# A nanobody against a winged helix-turn-helix regulator

The surface this nanobody covers is a patchwork of helices and loops on a winged helix-turn-helix transcriptional regulator from Erysipelothrix. It includes a leucine-rich helix end, a loop presenting an aspartate next to an arginine, and a helix mixing polar and hydrophobic side chains.

The target: MDTNDLSIIYDKLLVIHQMMNNNLNEQARLLGYNTSEYLVLMDLAVHPDTDLTSLYSRLGMKKSAVSKIVQNLVERDIITRQEDLDDKRKVHLALSESIANTICKHSAVKQAFAGIEQKPCDLANIQNALDDVIAMLDSKNQIL

The starting nanobody: EVQLVESGGGLVQAGGSLRLSCVASGIIIADTQMAWYRQPPGNERDWVATIWKNSGRYADSVKGRFTVSRDNAKNTLYLQMNSLEPEDTATYYCWDLEEDIWGQGTLVTVSS

Computed backbone of the complex, before any changes:
Amino acid sequence: MDTNDLSIIYDKLLVIHQMMNNNLNEQARLLGYNTSEYLVLMDLAVHPDTDLTSLYSRLGMKKSAVSKIVQNLVERDIITRQEDLDDKRKVHLALSESIANTICKHSAVKQAFAGIEQKPCDLANIQNALDDVIAMLDSKNQIL
Amino acid sequence: EVQLVESGGGLVQAGGSLRLSCVASGIIIADTQMAWYRQPPGNERDWVATIWKNSGRYADSVKGRFTVSRDNAKNTLYLQMNSLEPEDTATYYCWDLEEDIWGQGTLVTVSS
Repeated sequence: MDTNDLSIIYDKLLVIHQMMNNNLNEQARLLGYNTSEYLVLMDLAVHPDTDLTSLYSRLGMKKSAVSKIVQNLVERDIITRQEDLDDKRKVHLALSESIANTICKHSAVKQAFAGIEQKPCDLANIQNALDDVIAMLDSKNQIL
Repeated sequence: EVQLVESGGGLVQAGGSLRLSCVASGIIIADTQMAWYRQPPGNERDWVATIWKNSGRYADSVKGRFTVSRDNAKNTLYLQMNSLEPEDTATYYCWDLEEDIWGQGTLVTVSS
């Protein structure tokens, strides 16, 4: 295993991480949210009718932090929260329709990849390479 | 057709107040998220405030000085601007976030 090659891969991942963080911060600011709120909203837009456990697990955030964000957004009528009729411990979370439409229309994904049609790339090869990196990191560590 | 028309801009001295209006037609603003943005001369548009239902959110630079509100009967969005500073000089736009429709803007100039 060539340590120099692993260092190059690690450095590229750090650059990608910083670029994605900058993109998320800009999109959150555009819509008037802080970044943590925006991450919650983006996840709910893609995963309608989810629960709190699934939400914070997908985001890789602490339950207490996500719970506080969700409660604030519910109080502002941005998120709807319904207790399951059969199991009061189960809570269903969803975006209000107008908010979901706004998040989808001003997607961070669309902004991050603006202009991709003008410089085509092989998306399948990129996806496979990223899957390989995820597999390499997942086998040794769960920090991702 | 959805249209947004801002008004109420003008020249005001520092410390003064203005109220901007954005009259909407072709949409019911009570059912959508609305925002105010501003574009200072030679700069990018910058977020000012957003309203959803009865809750407003504000940029740190205007918190405590500006208040966003709406009158659902008149289908009109408002921005009350108090304690104006020269740095508030900009063209102010209202924005319907869901329809992605902007008004034409109204100029606010704050002199020292």

Numbering runs sequentially along each chain, without an antibody scheme. Every structure and every effect on binding here is computed, not measured. We compare each mutant with the incumbent, the best design so far.

## CDR2 and the flanking loops

We begin with W52F, which is predicted to be neutral. The binder's W52 lies against target D77, I78, S96, S98 and I99 and hydrogen-bonds to the D77 backbone. Phenylalanine keeps most of that packing but loses the bond and the S96 contact; elsewhere, binder D46 and E98 let go of target R29 and N101. Aromatic packing may be what matters most here. The incumbent stays.

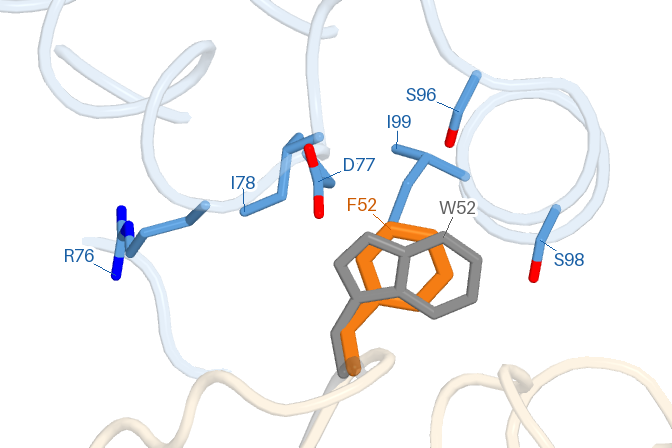
W52F near target D77, I78 and I99, with the old side chain gray, the new one orange and target residues blue. Dashes in these pictures mark polar contacts in a single prediction; the text follows the consensus of the predictions, so the two can differ.

Combining W52L, L97T and D100S is predicted to be strongly deleterious. The mutant has no reliable placement, so we can reason only from the old contacts. It gives up the aromatic ring and shortens the side chains meeting target T102, K105 and H106, which plausibly thins the packing.

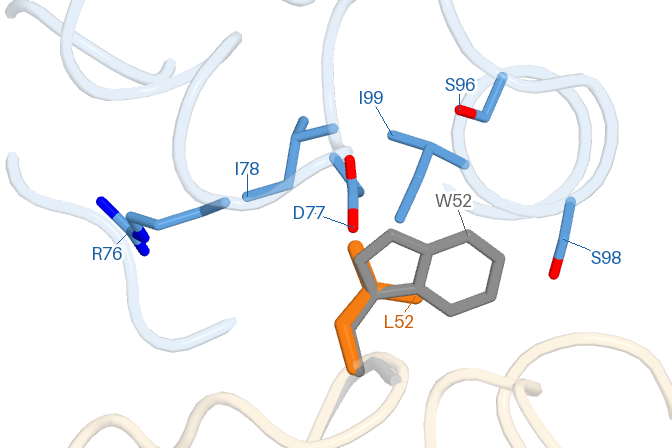
W52L, overlaid on the earlier pose, near target D77, I78 and I99.

For T32S, K53Y, E99L and D100T, the prediction is also strongly deleterious, with no dependable pose. Binder K53 sat against target D77, and binder E99 and D100 near target K105. Removing these complementary charges could be the cost.

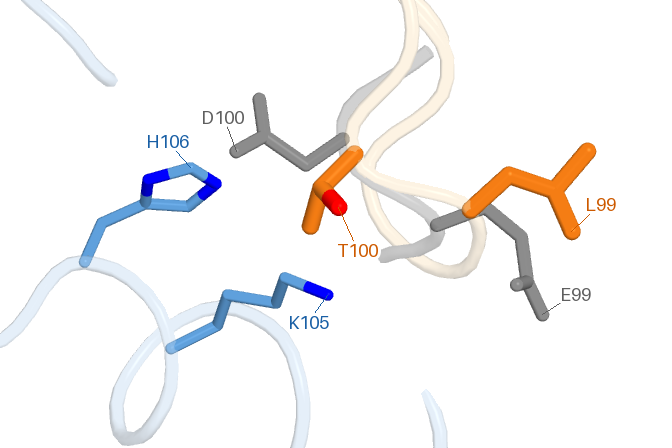
D100T and E99L, overlaid on the earlier pose, near target K105 and H106.

D31L, Q33H and S55E together are predicted to be strongly deleterious, leaving the docking uncertain. Binder D31 and S55 only grazed the target, whereas Q33 hydrogen-bonded to target Y33 and packed against I99. A rigid histidine ring may not reproduce that fit.

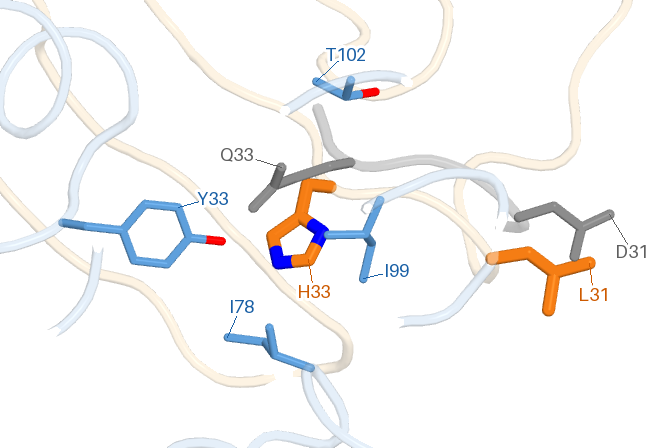
Q33H and D31L near target Y33, I99 and T102.

Next, W52F, K53R, L97I and E98S are predicted to be deleterious as a set, and yield no trustworthy complex. W52F was tolerated alone, so suspicion shifts to its companions or their combination. These alter the binder's contacts with target D77, T102, S98 and N101.

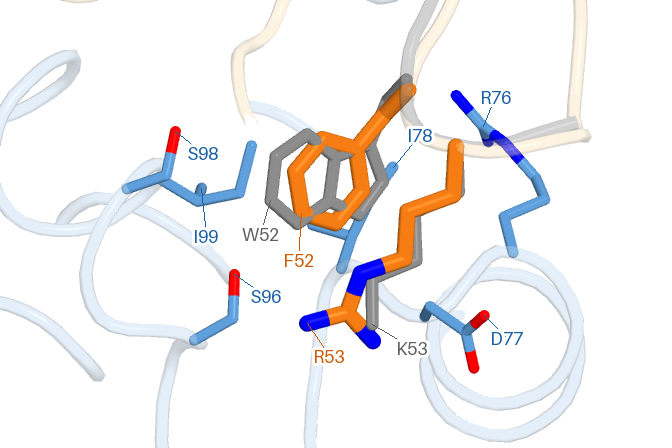
W52F and K53R near target D77, I78 and I99.

The mutant S55E, W95T, D100S is predicted to be beneficial. Binder S55 hardly reached target R76; glutamate now rests against it and forms a salt bridge. Binder T95 abandons the tryptophan's contacts with target L30, L31 and H106, while S100 keeps K105 but loses H106. The charge pair is an attractive explanation, although S55E also appeared in a deleterious set. All three substitutions enter the new incumbent.

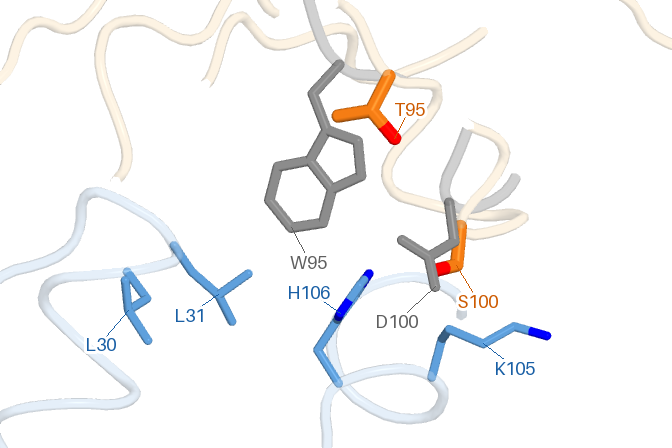
D100S and W95T near target L30, L31, K105 and H106.

## The polar contacts across the three CDRs

With T32N, K53F, R57Y and E98F, the predicted effect is strongly deleterious and the pose unresolved. Three charged residues become aromatic. Binder R57 hydrogen-bonded to the target's G32 backbone, and binder E98 to target S98 and N101; bulky rings may suit those polar sites poorly.

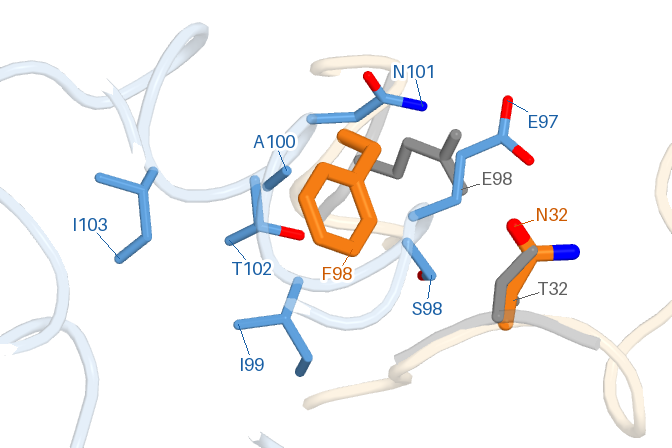
E98F and T32N, overlaid on the earlier pose, near target S98, N101 and T102.

Q33S, W52L, E98Y and S100Y are predicted to be strongly deleterious, again without a credible placement. In the incumbent, binder Q33 bonds to both target Y33 and T102, a span serine probably cannot cover. Leucine also cannot supply W52's bond to the target's D77 backbone.

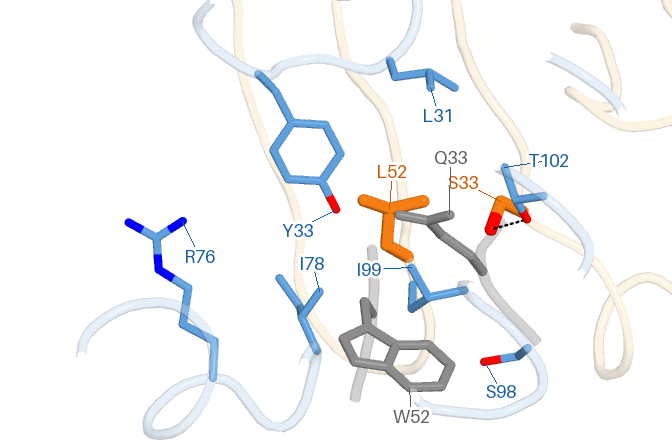
W52L and Q33S near target Y33, I99 and T102.

The trio K53A, R57F and S100Y is predicted to be strongly deleterious too, and no clear pose emerges. Phenylalanine removes a positive charge from beside target R76, but also the arginine's ability to bond to the G32 backbone. Alanine meanwhile withdraws the charge facing target D77.

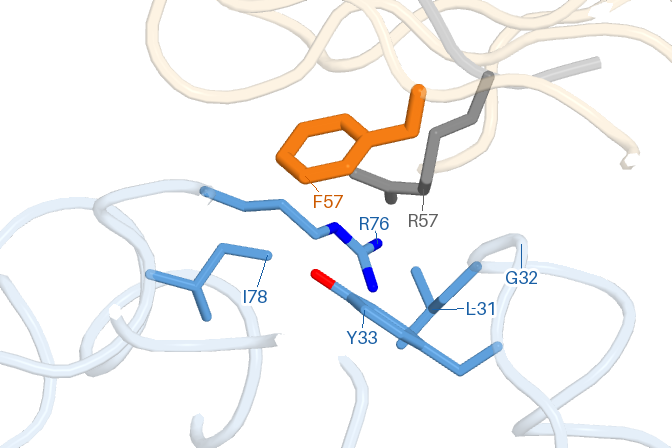
R57F near target G32, Y33 and R76.

A strongly deleterious prediction follows for T32L, Q33L, E98G and E99L, whose position on the target is undetermined. All four lose polar side chains, including those that bonded to target Y33, T102, S98 and N101. Burying such partners without hydrogen bonds could be costly.

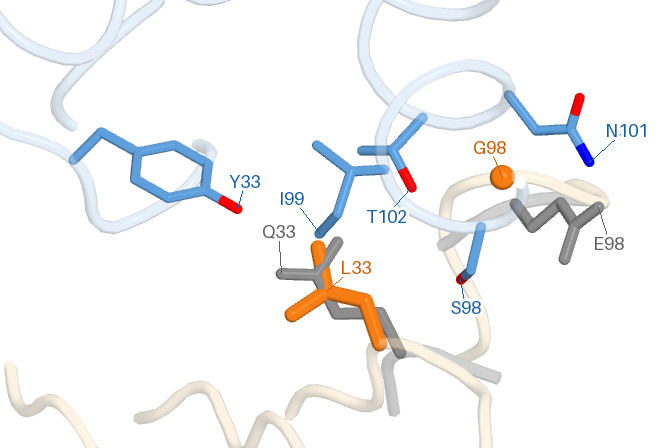
Q33L and E98G near target Y33, S98, N101 and T102.

T32I, Q33T and E98D are likewise predicted to be strongly deleterious, with no settled pose. Binder positions 33 and 98 stay polar but get shorter. Reach may matter at 33, where glutamine links target Y33 and T102, though this mutant cannot separate the effects.

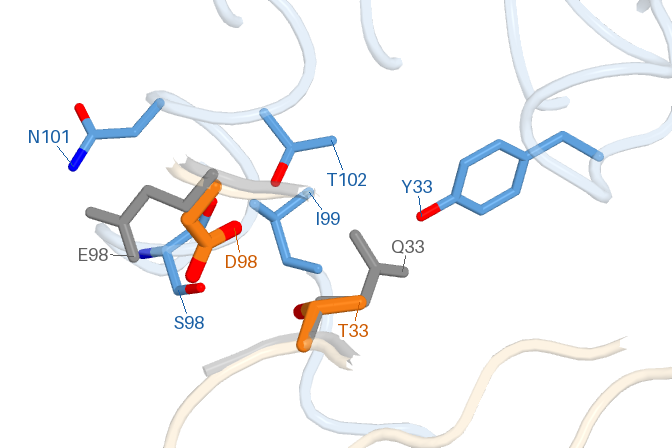
E98D and Q33T, overlaid on the earlier pose, near target Y33, S98 and T102.

## CDR3 against the target's helices

On its own, E98A is predicted to be beneficial. The glutamate's hydrogen bonds to target S98 and N101 disappear, but alanine still touches S98 and gains a backbone hydrogen bond to target T102. Binder T32 now bonds to target S98 and binder L97 packs against H106, while binder S100 slips off K105. The small side chain seems to let the loops settle more snugly. This becomes the incumbent.

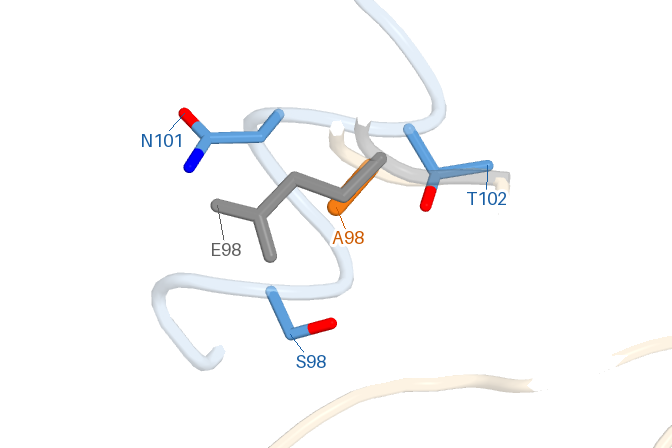
E98A near target S98, N101 and T102.

The reversion T95W is predicted to be strongly deleterious. Threonine makes no lasting target contact, yet restoring tryptophan leaves no convincing pose. The starting design accommodated that ring against target L30, L31 and H106, so the contacts do not explain this. Perhaps it no longer fits the readjusted CDR3.

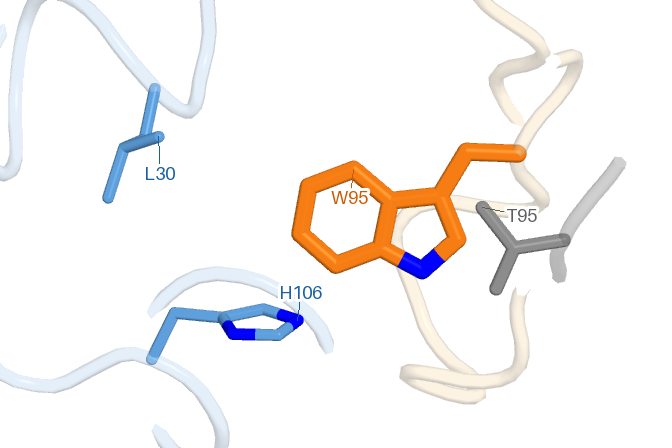
T95W near target L30 and H106.

## CDR2 and the charged edge

T50W, K53R, G56V and S100D are jointly predicted to be beneficial. Binder T50 only brushed target L31; tryptophan lies against target Y33 and hydrogen-bonds to the backbone at L31 and G32. Binder R53 adds a salt bridge to lysine's contact with target D77, and binder Q33 regains target I99. Binder position 56 stays off the target, and 100 remains marginal. The new ring and charge pair are plausible contributors, though neither is isolated and K53R also occurred in a deleterious set. All four pass into the incumbent.

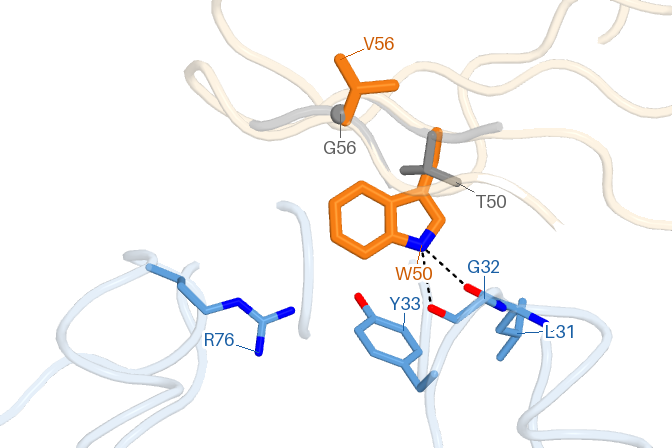
T50W and G56V near target L31, G32 and Y33.

Changing E55Q, R57H and D100S is predicted to be deleterious. Glutamine still touches target R76 but cannot form the salt bridge. Binder R57 by now pairs with target E37 as well as bonding to the G32 backbone; histidine does neither. Binder R53 also loses its bridge to target D77, while position 100 stays peripheral. The lost charge pairs probably account for the decline.

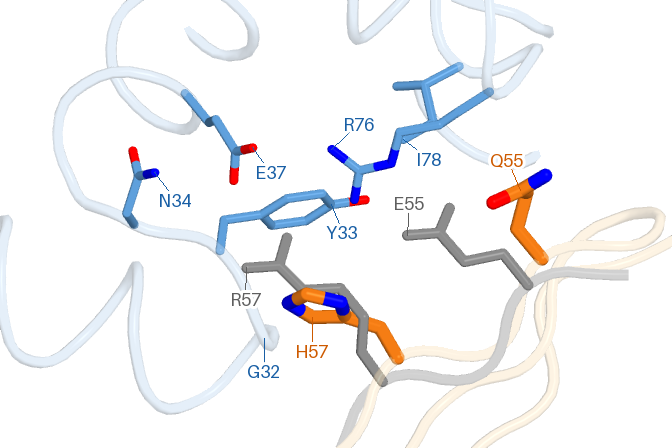
R57H and E55Q near target G32, E37 and R76.

For Q33Y, W52N, E55K and E99Q, the prediction is strongly deleterious, with no reliable docking. Lysine would face target R76 with a like charge, asparagine offers little of the tryptophan's packing on target S98 and I99, and tyrosine may crowd binder Q33's site.

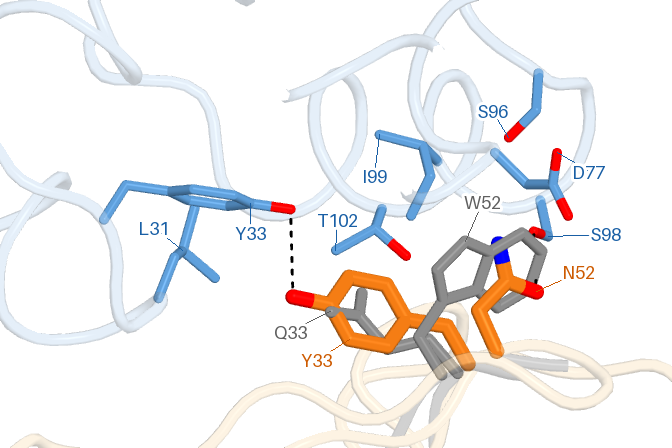
Q33Y and W52N near target Y33, D77, I99 and T102.

R53T, A98S and E99D are predicted to be strongly deleterious, and the complex is poorly defined. Threonine cannot keep the salt bridge with target D77. The other substitutions look mild, but serine adds polarity where alanine fits against target S98.

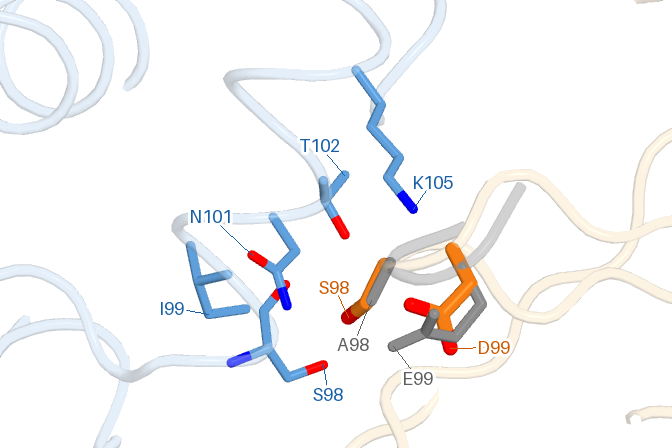
A98S and E99D, overlaid on the earlier pose, near target S98, T102 and K105.

The set W52F, E55R, R57A and A98K is predicted to be strongly deleterious, with no firm pose. It removes the binder's charge partners for target R76 and E37, sets arginine against arginine, and puts a long side chain in alanine's place. Any of these could contribute.

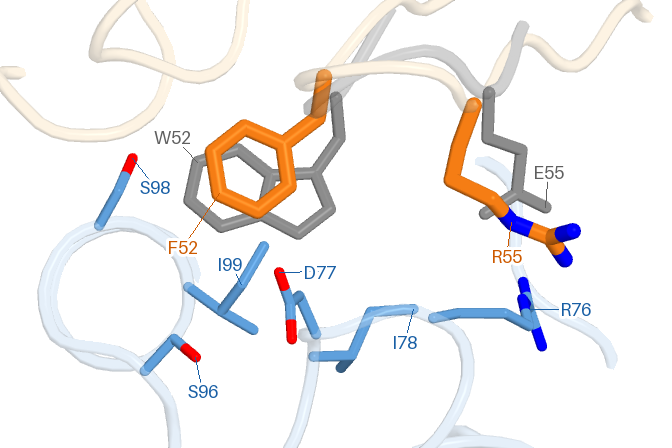
W52F and E55R, overlaid on the earlier pose, near target R76, D77 and I99.

## What this surface wants

The best design carries T50W, K53R, S55E, G56V, W95T and E98A, with D100 restored. It has a confidently modelled interface and is predicted to bind far better than the start.

Its sequence: EVQLVESGGGLVQAGGSLRLSCVASGIIIADTQMAWYRQPPGNERDWVAWIWRNEVRYADSVKGRFTVSRDNAKNTLYLQMNSLEPEDTATYYCTDLAEDIWGQGTLVTVSS

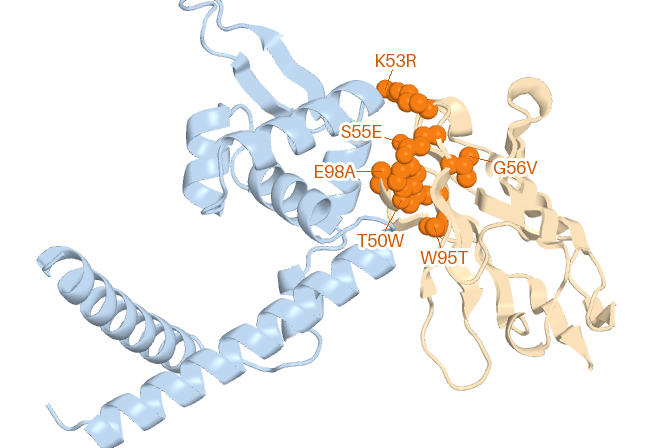
The final complex, with the target pale blue, the binder pale orange and side chains that differ from the start as orange spheres.

The predictions favor aromatic packing and matched charges in CDR2. Binder W50 covers target Y33, and W52 covers target S98 and I99, where phenylalanine was also tolerated. Binder R53, E55 and R57 pair with target D77, R76 and E37, respectively.

In CDR1, they favor a glutamine at 33 that reaches target Y33 and T102, with binder T32 bonding to target S98. The framework's Y37, D46 and W47 hold the target's R29 to G32 stretch, though they were never varied. In CDR3, the preference is for leucine at 97 against target T102 and H106, alanine at 98, and threonine over tryptophan at 95. Position 100 accepts aspartate or serine.

The clearest thing to avoid is tryptophan at binder position 95 alongside these CDR3 changes. The predictions also discourage removing or reversing CDR2's paired charges, replacing Q33, or putting a non-aromatic residue at 52, although those warnings rest on mutants with several substitutions at once.